# Substitutions in a minibinder against a DUF3224 domain-containing protein

The target is a bacterial DUF3224 domain-containing protein.

Target sequence: MQRIIGEFTVELTPQQDEKAMGRMLLSKAYSGDLSGNSFGQMLSVRTDEPGSAGYVAMETVTGSLAGKNGTFSLQHSGIMSRGEQQLTIVVVPDSATGELTGLYGNMQIQNVDGKHFYDFEYAFAK

Starting binder sequence: DSEKEIKEILEKLFKNMPNAPPEQRFIIIDFVERNPDFARKMVEEAKKSPERKKILKNLLEDAKDYEFAKKMMKGLR

In silico complex, binder last:
């Protein structure tokens, strides 16, 4: 597995829904050895308990990974429980196109001083 | 929720905020906007240390154009 670290920016745009469930459009710009743009959506469930919620997101990245061009999709699954947090982000199996065909992996993200960083661990299936 | 439970939740939020992804930061901001009493308690807890003030100021930067966030920022002075 290869591992790269870089920066991204994100814009979340709320959408209308019937209840407390949130739906948002997401748009990201990735920089570094993973570079490009993504578009996707996020669904979330609010609770009345401080620090508790759940969310999922799907995004498709168009760009370059370590010099290889193509697209791929990421699935996010996030849980917050009374201030504790967990997040899993994985490459959707067989979602990659172009030079990225066979891509699989997982991503971690951090927010430091208003900047967002990715840590992407990946490989290519044969 | 009891005062003790709210304080414990705030401690976890401040502990985990520096590593929170943008989606979770937005969820926290949304809750704070909808719950003024919790927002006030969050400011009170933040003022107990310079580190927590920095963490809360950093979170509120994501909502800097919103009136609730401007009010909370004033409370941190």
């Amino acid at each position: 597995m290869q591992r790269i670290i870089g920066e991204f920016t994100v814009e979340l745009t709320p959408q209308q829904d019937e209840k407390a469930m949130g739906r948002m459009l997401l748009s990201k710009a990735y920089s570094g050895d993973l570079s490009g743009n993504s578009f996707g959506q996020m669904l979330s469930v609010r609770t009345d308990e401080p620090g508790s919620a759940g969310y999922v997101a799907m995004e498709t990245v168009t760009g370059s990974l370590a010099g290889k061009n193509g697209t791929f999709s990421l699935q996010h699954s996030g849980i917050m429980s009374r201030g504790e947090q967990q997040l899993t982000i994985v490459v959707v199996p067989d979602s990659a196109t172009g030079e990225l065909t066979g891509l699989y992996g997982n991503m971690q993200i951090q927010n430091v001083d208003g900047k967002h960083f990715y840590d992407f661990e990946y490989a290519f299936a044969k | 929720d009891s005062e003790k439970e709210i304080k414990e939740i705030l401690e976890k939020l401040f502990k985990n905020m520096p590593n929170a992804p943008p989606e979770q930061r937005f969820i926290i901001i949304d809750f704070v906007e909808r719950n003024p009493d919790f927002a006030r308690k969050m400011v009170e807890e933040a003022k107990k240390s310079p580190e927590r003030k920095k963490i809360l100021k950093n979170l509120l930067e994501d909502a800097k154009d919103y009136e609730f966030a401007k009010k909370m920022m004033k409370g941190l002075r």

All structures here are computed rather than measured, so every effect on binding is a prediction.

## The N-terminus and the helical face

The predicted change in binding for binder substitution D1F is a decrease from the starting design, which remains the baseline. D1 has no steady partner, whereas phenylalanine rests against target E49 and P50. Elsewhere, binder Q24 loses its hydrogen bond to the target Q86 backbone and binder F31 leaves target D48, which may outweigh the ring's new contacts.

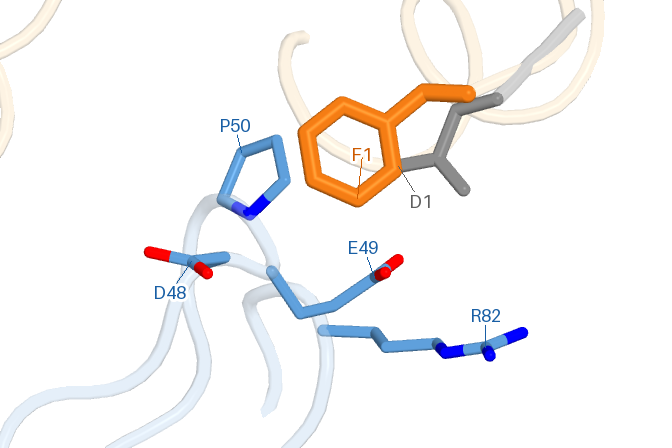
D1F beside target D48, E49, P50 and R82, with the old side chain gray, the new one orange and target residues blue. Throughout, dashed lines are the polar contacts of just the one model drawn; the description keeps to bonds found in a majority of the models.

The L13F/N19D/Q24E mutant shows greatly reduced predicted binding. In the baseline, binder L13 touches target G83, binder N19 only grazes the surface, and binder Q24 lies against target Y55, M80 and Q85. The mutant cannot be placed reliably on the target, so its contacts offer no explanation. Burying a charge at position 24 is one possible cost.

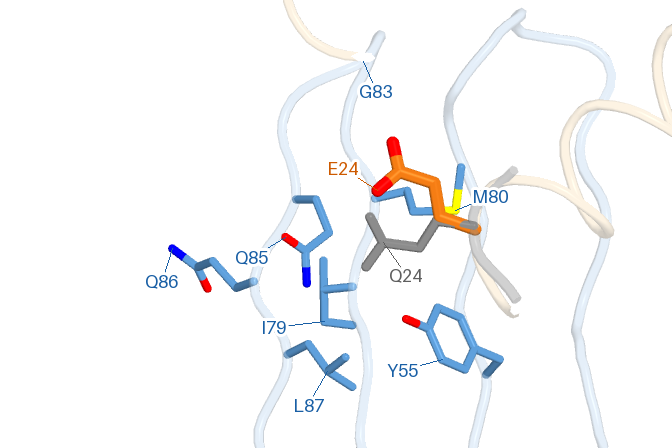
The Q24E site with target Y55, M80, Q85 and Q86.

Here R34D/F38L is examined, and predicted binding is diminished by it. Aspartate at binder position 34, in helix 2, turns a like-charge approach to target R46 into a salt bridge. In helix 3, however, leucine scarcely reaches target P50, which F38 covers, and binder I9 also loses P50. These losses may outweigh the better charge pairing, although the two substitutions are not separated.

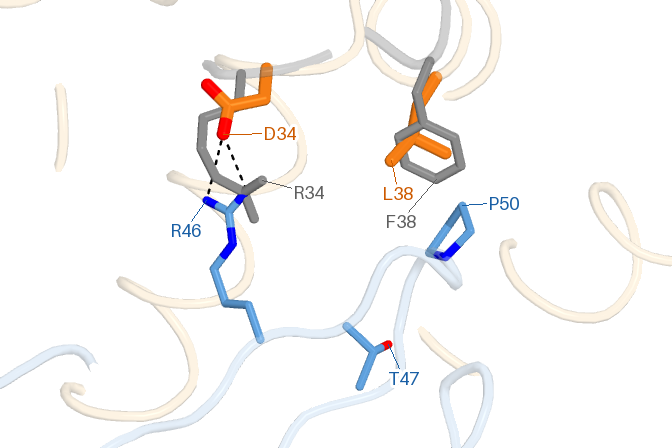
R34D and F38L with target R46, T47 and P50.

Versus the baseline, I9E/P18H/Q24S is predicted to bind worse. Binder E9 loses target R82 and brings negative charge near target E49. Binder S24 keeps target M80 and hydrogen-bonds to Q85, but no longer reaches Y55 or the Q86 backbone. Position 18 makes only glancing contact either way. Charge repulsion and the shorter side chain at position 24 are both plausible causes.

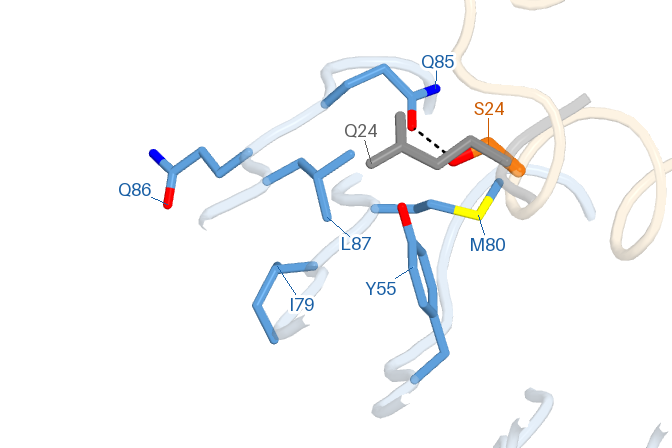
Q24S with target Y55, M80, Q85 and Q86.

For I9V/N16I/E23K, the computed change in binding is a large decrease. No dependable model of the complex emerges, leaving only the old contacts as clues. Isoleucine cannot reproduce the side-chain hydrogen bond from binder N16 to the target G83 backbone, and lysine reverses the charge that pairs binder E23 with target K28. Valine also shortens the side chain facing target P50 and R82.

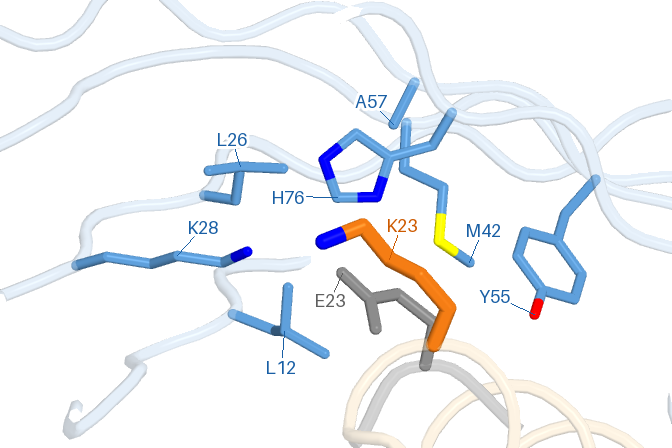
The E23K site with target K28, M42 and Y55.

The Q24M mutant shows greatly improved predicted binding and becomes the baseline. This helix 2 residue gives up its hydrogen bond to the target Q86 backbone, but retains target Y55, M80 and Q85 and adds G78. Binder P18 also gains a main-chain hydrogen bond with target N111. The aromatic and sulfur-containing surroundings of position 24 appear to suit a long, flexible nonpolar side chain better than an amide, which is costly to remove from water.

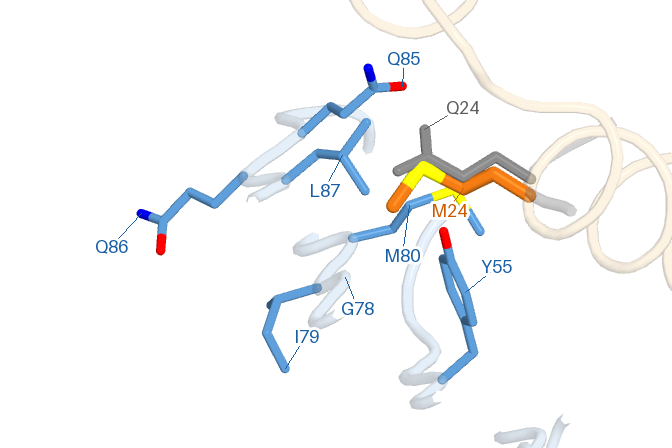
Q24M with target Y55, G78, M80 and Q85.

Next, D1T/D30P/F31L is examined, and modeled binding is sharply diminished. Binder T1 hydrogen-bonds to target E49, but proline at position 30 removes a salt bridge to target R46 and may distort helix 2, since it lacks a backbone NH. Binder residue 31 shifts from target E49 and P50 to G51 and S52. Either helix substitution could account for the decline.

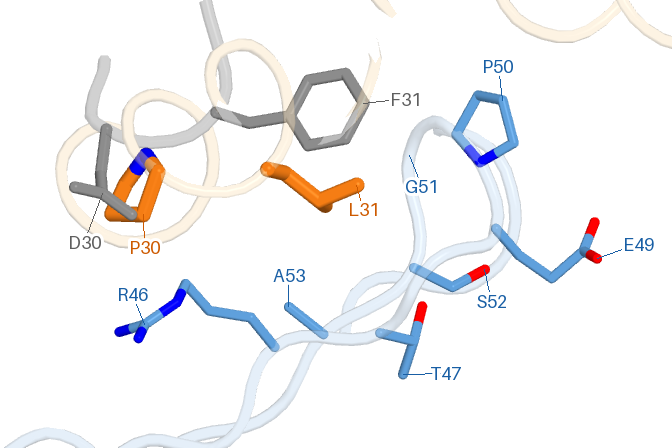
F31L and D30P with target R46, E49, P50, G51 and S52.

## The loop leading into helix 2

Against the baseline, P21S is expected to bind about equally well, and it is not kept. The binder's loop proline nestles against target Y55, L87 and I109, whereas serine hydrogen-bonds to Y55. The polar contact may roughly compensate for the lost nonpolar surface.

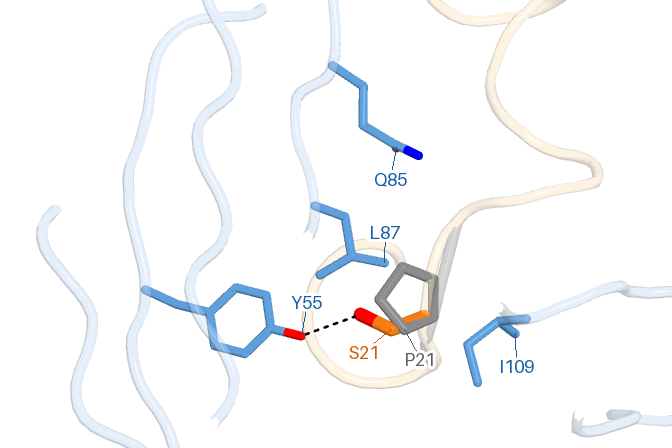
P21S with target Y55, L87 and I109.

The predicted change in binding for A20S/P21S/N35D is essentially none, so the baseline stands. Binder S20 keeps the backbone hydrogen bond to target N111 and adds a bond to target Q85. Binder S21 again bonds to target Y55 in place of the proline's nonpolar contacts, while position 35 has no steady partner before or after. Extra hydrogen bonding brings no evident net benefit in this combination.

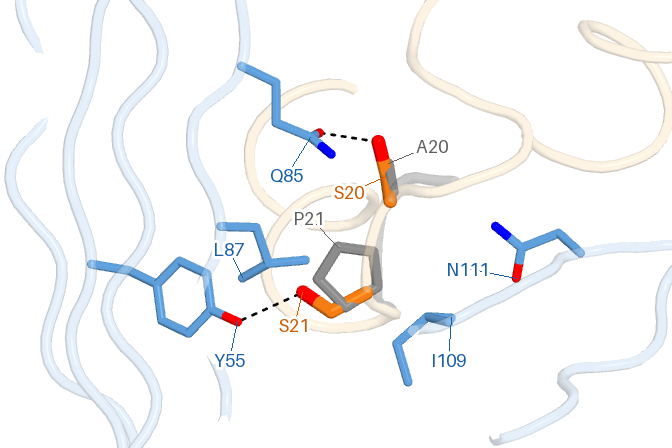
P21S and A20S with target Y55, Q85 and N111.

The L13F/P21S/M24A mutant shows much weaker predicted binding. Alanine at binder position 24 retains target M80 but loses Y55, G78 and Q85. Binder F13 only brushes target G83, binder S21 bonds to target Y55, and the salt bridge from binder E23 to target K28 disappears. Because P21S alone is about neutral, the likelier causes are the space left by methionine, the bulkier residue 13, or both.

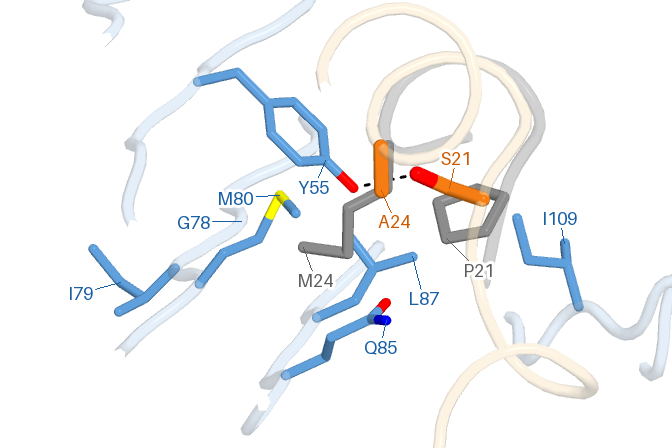
M24A and P21S with target Y55, G78, M80, Q85 and L87.

## Helix 2 and its flanking helices

Here R25M/R34D is examined. Predicted binding is enhanced, and both substitutions join Q24M in the baseline. Binder residue 25 moves from target N111 to H116, while binder D34 replaces repulsion from target R46 with a salt bridge. Binder D30 and F31 gain contacts with that arginine too. Charge pairing is a plausible contributor, but R34D also appears in the unfavorable R34D/F38L mutant and cannot take sole credit.

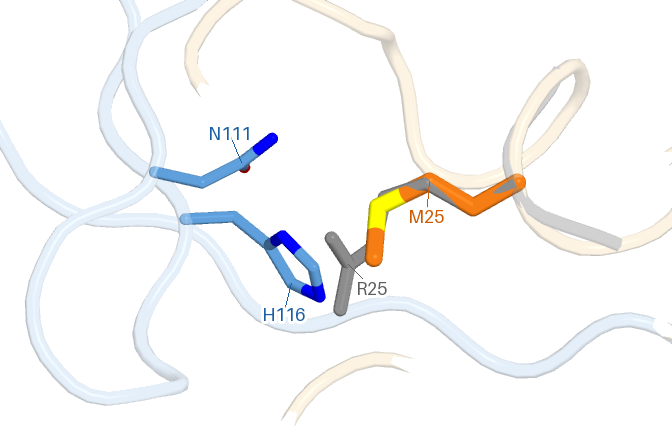
R25M with target N111 and H116.

Versus the baseline, F26Y is predicted to bind about as well and is not retained. Either ring lies against target L12 and target M24, and binder K64 gains a hydrogen bond to the target L12 backbone. The shared aromatic ring appears to matter more than the added hydroxyl.

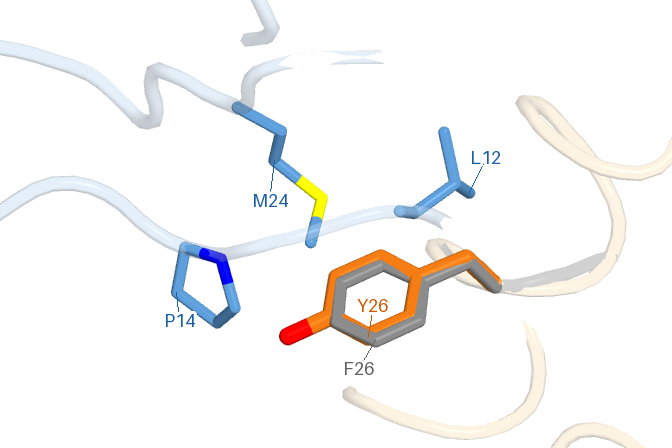
F26Y with target L12, P14 and M24.

For I9Q/N58Q, the modeled change in binding is a steep decrease. Binder Q9 keeps target P50 and hydrogen-bonds to E49, but loses R82. In helix 4, binder Q58 keeps target G114 but loses D113. Binder I6 also leaves target P50. A polar residue at position 9 may seat helix 1 less well, although N58Q could share responsibility.

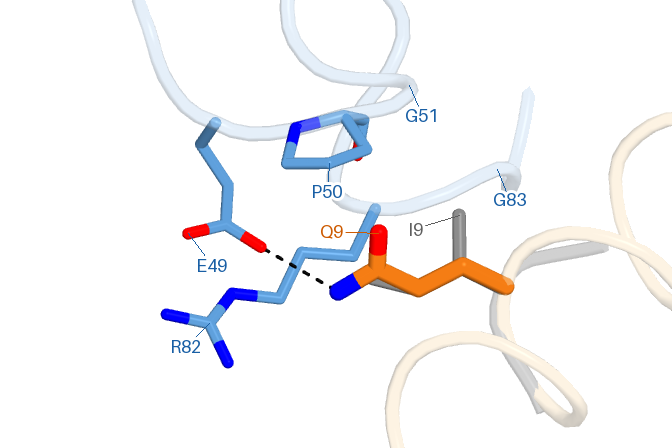
I9Q with target E49, P50 and R82.

The K12Q mutant shows essentially unchanged predicted binding and is not carried forward. Glutamine in helix 1 still touches target G83 and E84, but cannot form lysine's salt bridge with E84. That ion pair therefore seems to contribute little, perhaps because water competes for both charges.

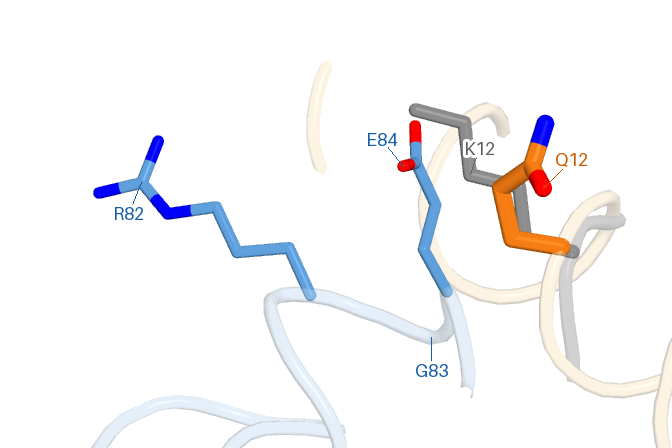
K12Q with target R82, G83 and E84.

When D30K/F38M is examined, computed binding is diminished. Binder K30 still touches target R46, but the aspartate's salt bridge and backbone hydrogen bond are gone. Binder M38 maintains contact with target P50, while binder I27 loses target M80. Removing an acidic partner of R46 is a reasonable explanation, consistent with the mutant containing D30P, though neither isolates position 30.

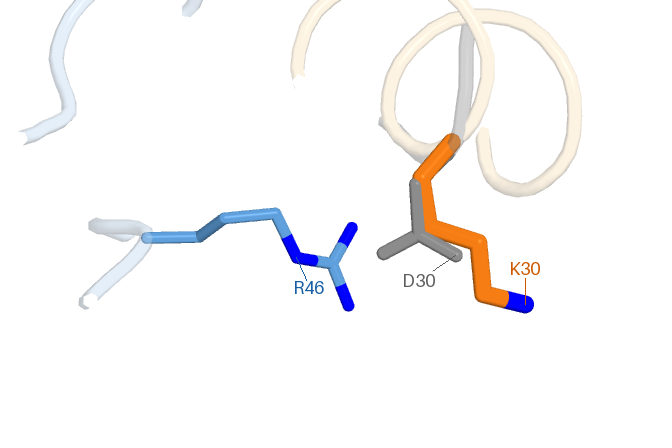
D30K with target R46.

## The binder loops and neighboring helix positions

Compared with the baseline, D1S/A20S/E33K is predicted to bind better, and all three substitutions are carried forward. Binder S1 hydrogen-bonds to target E49, where D1 has no steady contact. Binder S20 adds a bond to target Q85 while keeping its backbone bond to target N111. Residue 33 has no lasting partner in either form. The hydroxyls may help, but A20S also occurs in a neutral mutant, and the altered net charge could contribute.

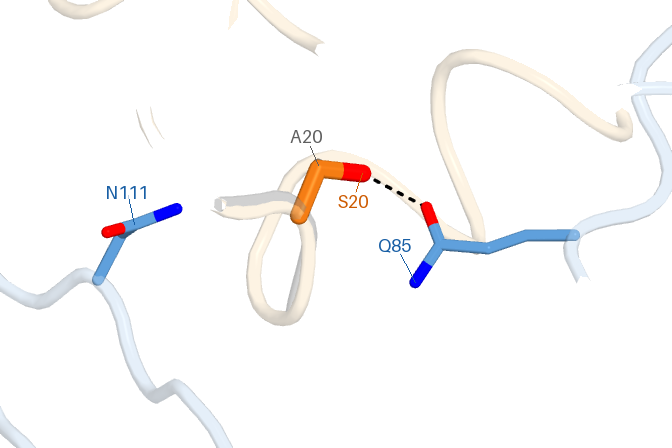
A20S with target Q85 and N111.

The predicted change in binding for N19A/F31I is a large decrease. Binder residue 19 loses its hydrogen bonds to target Q85 and the I109 backbone. Its main chain instead pairs with target N111, which loses its bonds to binder M17 and P18. Binder I31 keeps the phenylalanine's partners, target R46 and P50. The rearranged loop network is the more visible explanation, but losing the aromatic ring may also matter.

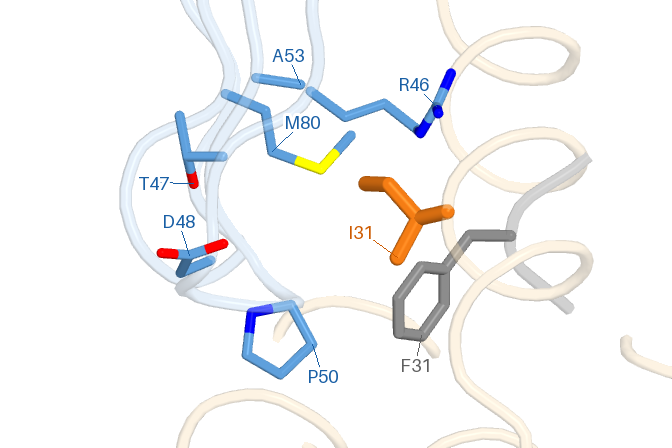
F31I with target R46 and P50.

The K12N/L13I/F26Y mutant shows about the same predicted binding, leaving the baseline in place. Binder N12 trades the salt bridge with target E84 for a hydrogen bond to the target R82 backbone, and binder K15 takes over the pairing with E84. Binder I13 only skims target G51 and G83, while binder Y26 preserves the ring's contacts. Together, these exchanges appear to be tolerated.

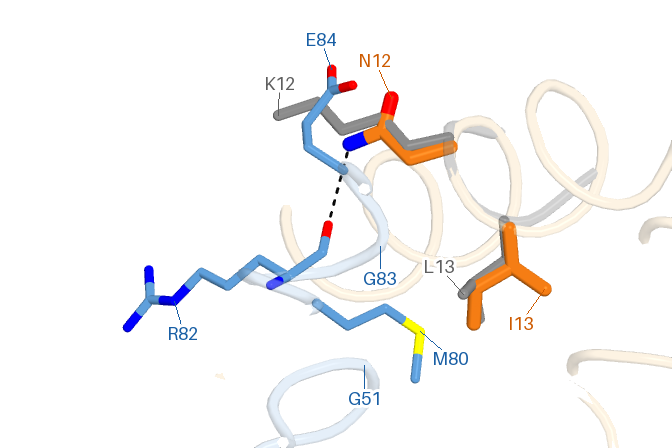
K12N and L13I with target G51, R82, G83 and E84.

## The interface as a whole

The best design carries D1S/A20S/Q24M/R25M/E33K/R34D. It is predicted to bind far better than the starting design, and its interface is modeled with confidence.

Final binder sequence: SSEKEIKEILEKLFKNMPNSPPEMMFIIIDFVKDNPDFARKMVEEAKKSPERKKILKNLLEDAKDYEFAKKMMKGLR

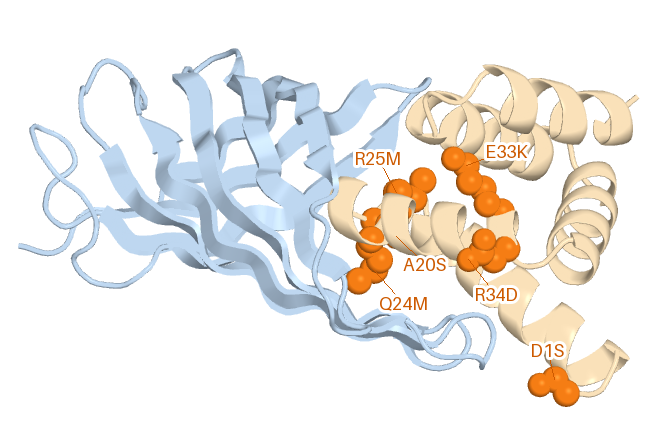
The final complex, with the target pale blue, the binder pale orange and side chains that differ from the start as orange spheres.

The predictions favor a largely nonpolar helix 2 face against the target's strands. The clearest preference is for methionine at binder position 24, against target Y55, G78, M80 and Q85, which is the only gain traced to a single substitution. Binder P22, F26, I27 and I28 extend this face, while binder I6, I9, F31 and F38 gather around target P50.

Around that core, the models favor complementary charge and hydrogen bonding, although the evidence comes from combined substitutions. Binder E23 pairs with target K28, and binder D30 and D34 pair with target R46. In the binder loop, N19 and S20 bond to the target strands carrying Q85, I109 and N111, and binder S1 offers a hydroxyl to target E49. Binder K12Q, P21S and F26Y are each tolerated without predicted gain.

With the same caution, the predictions argue against a short or charged residue at binder position 24, a polar one at 9, lysine at 23 or 30, and proline at 30. They also disfavor removing the N19 amide or replacing the rings at 31 and 38 with aliphatic side chains.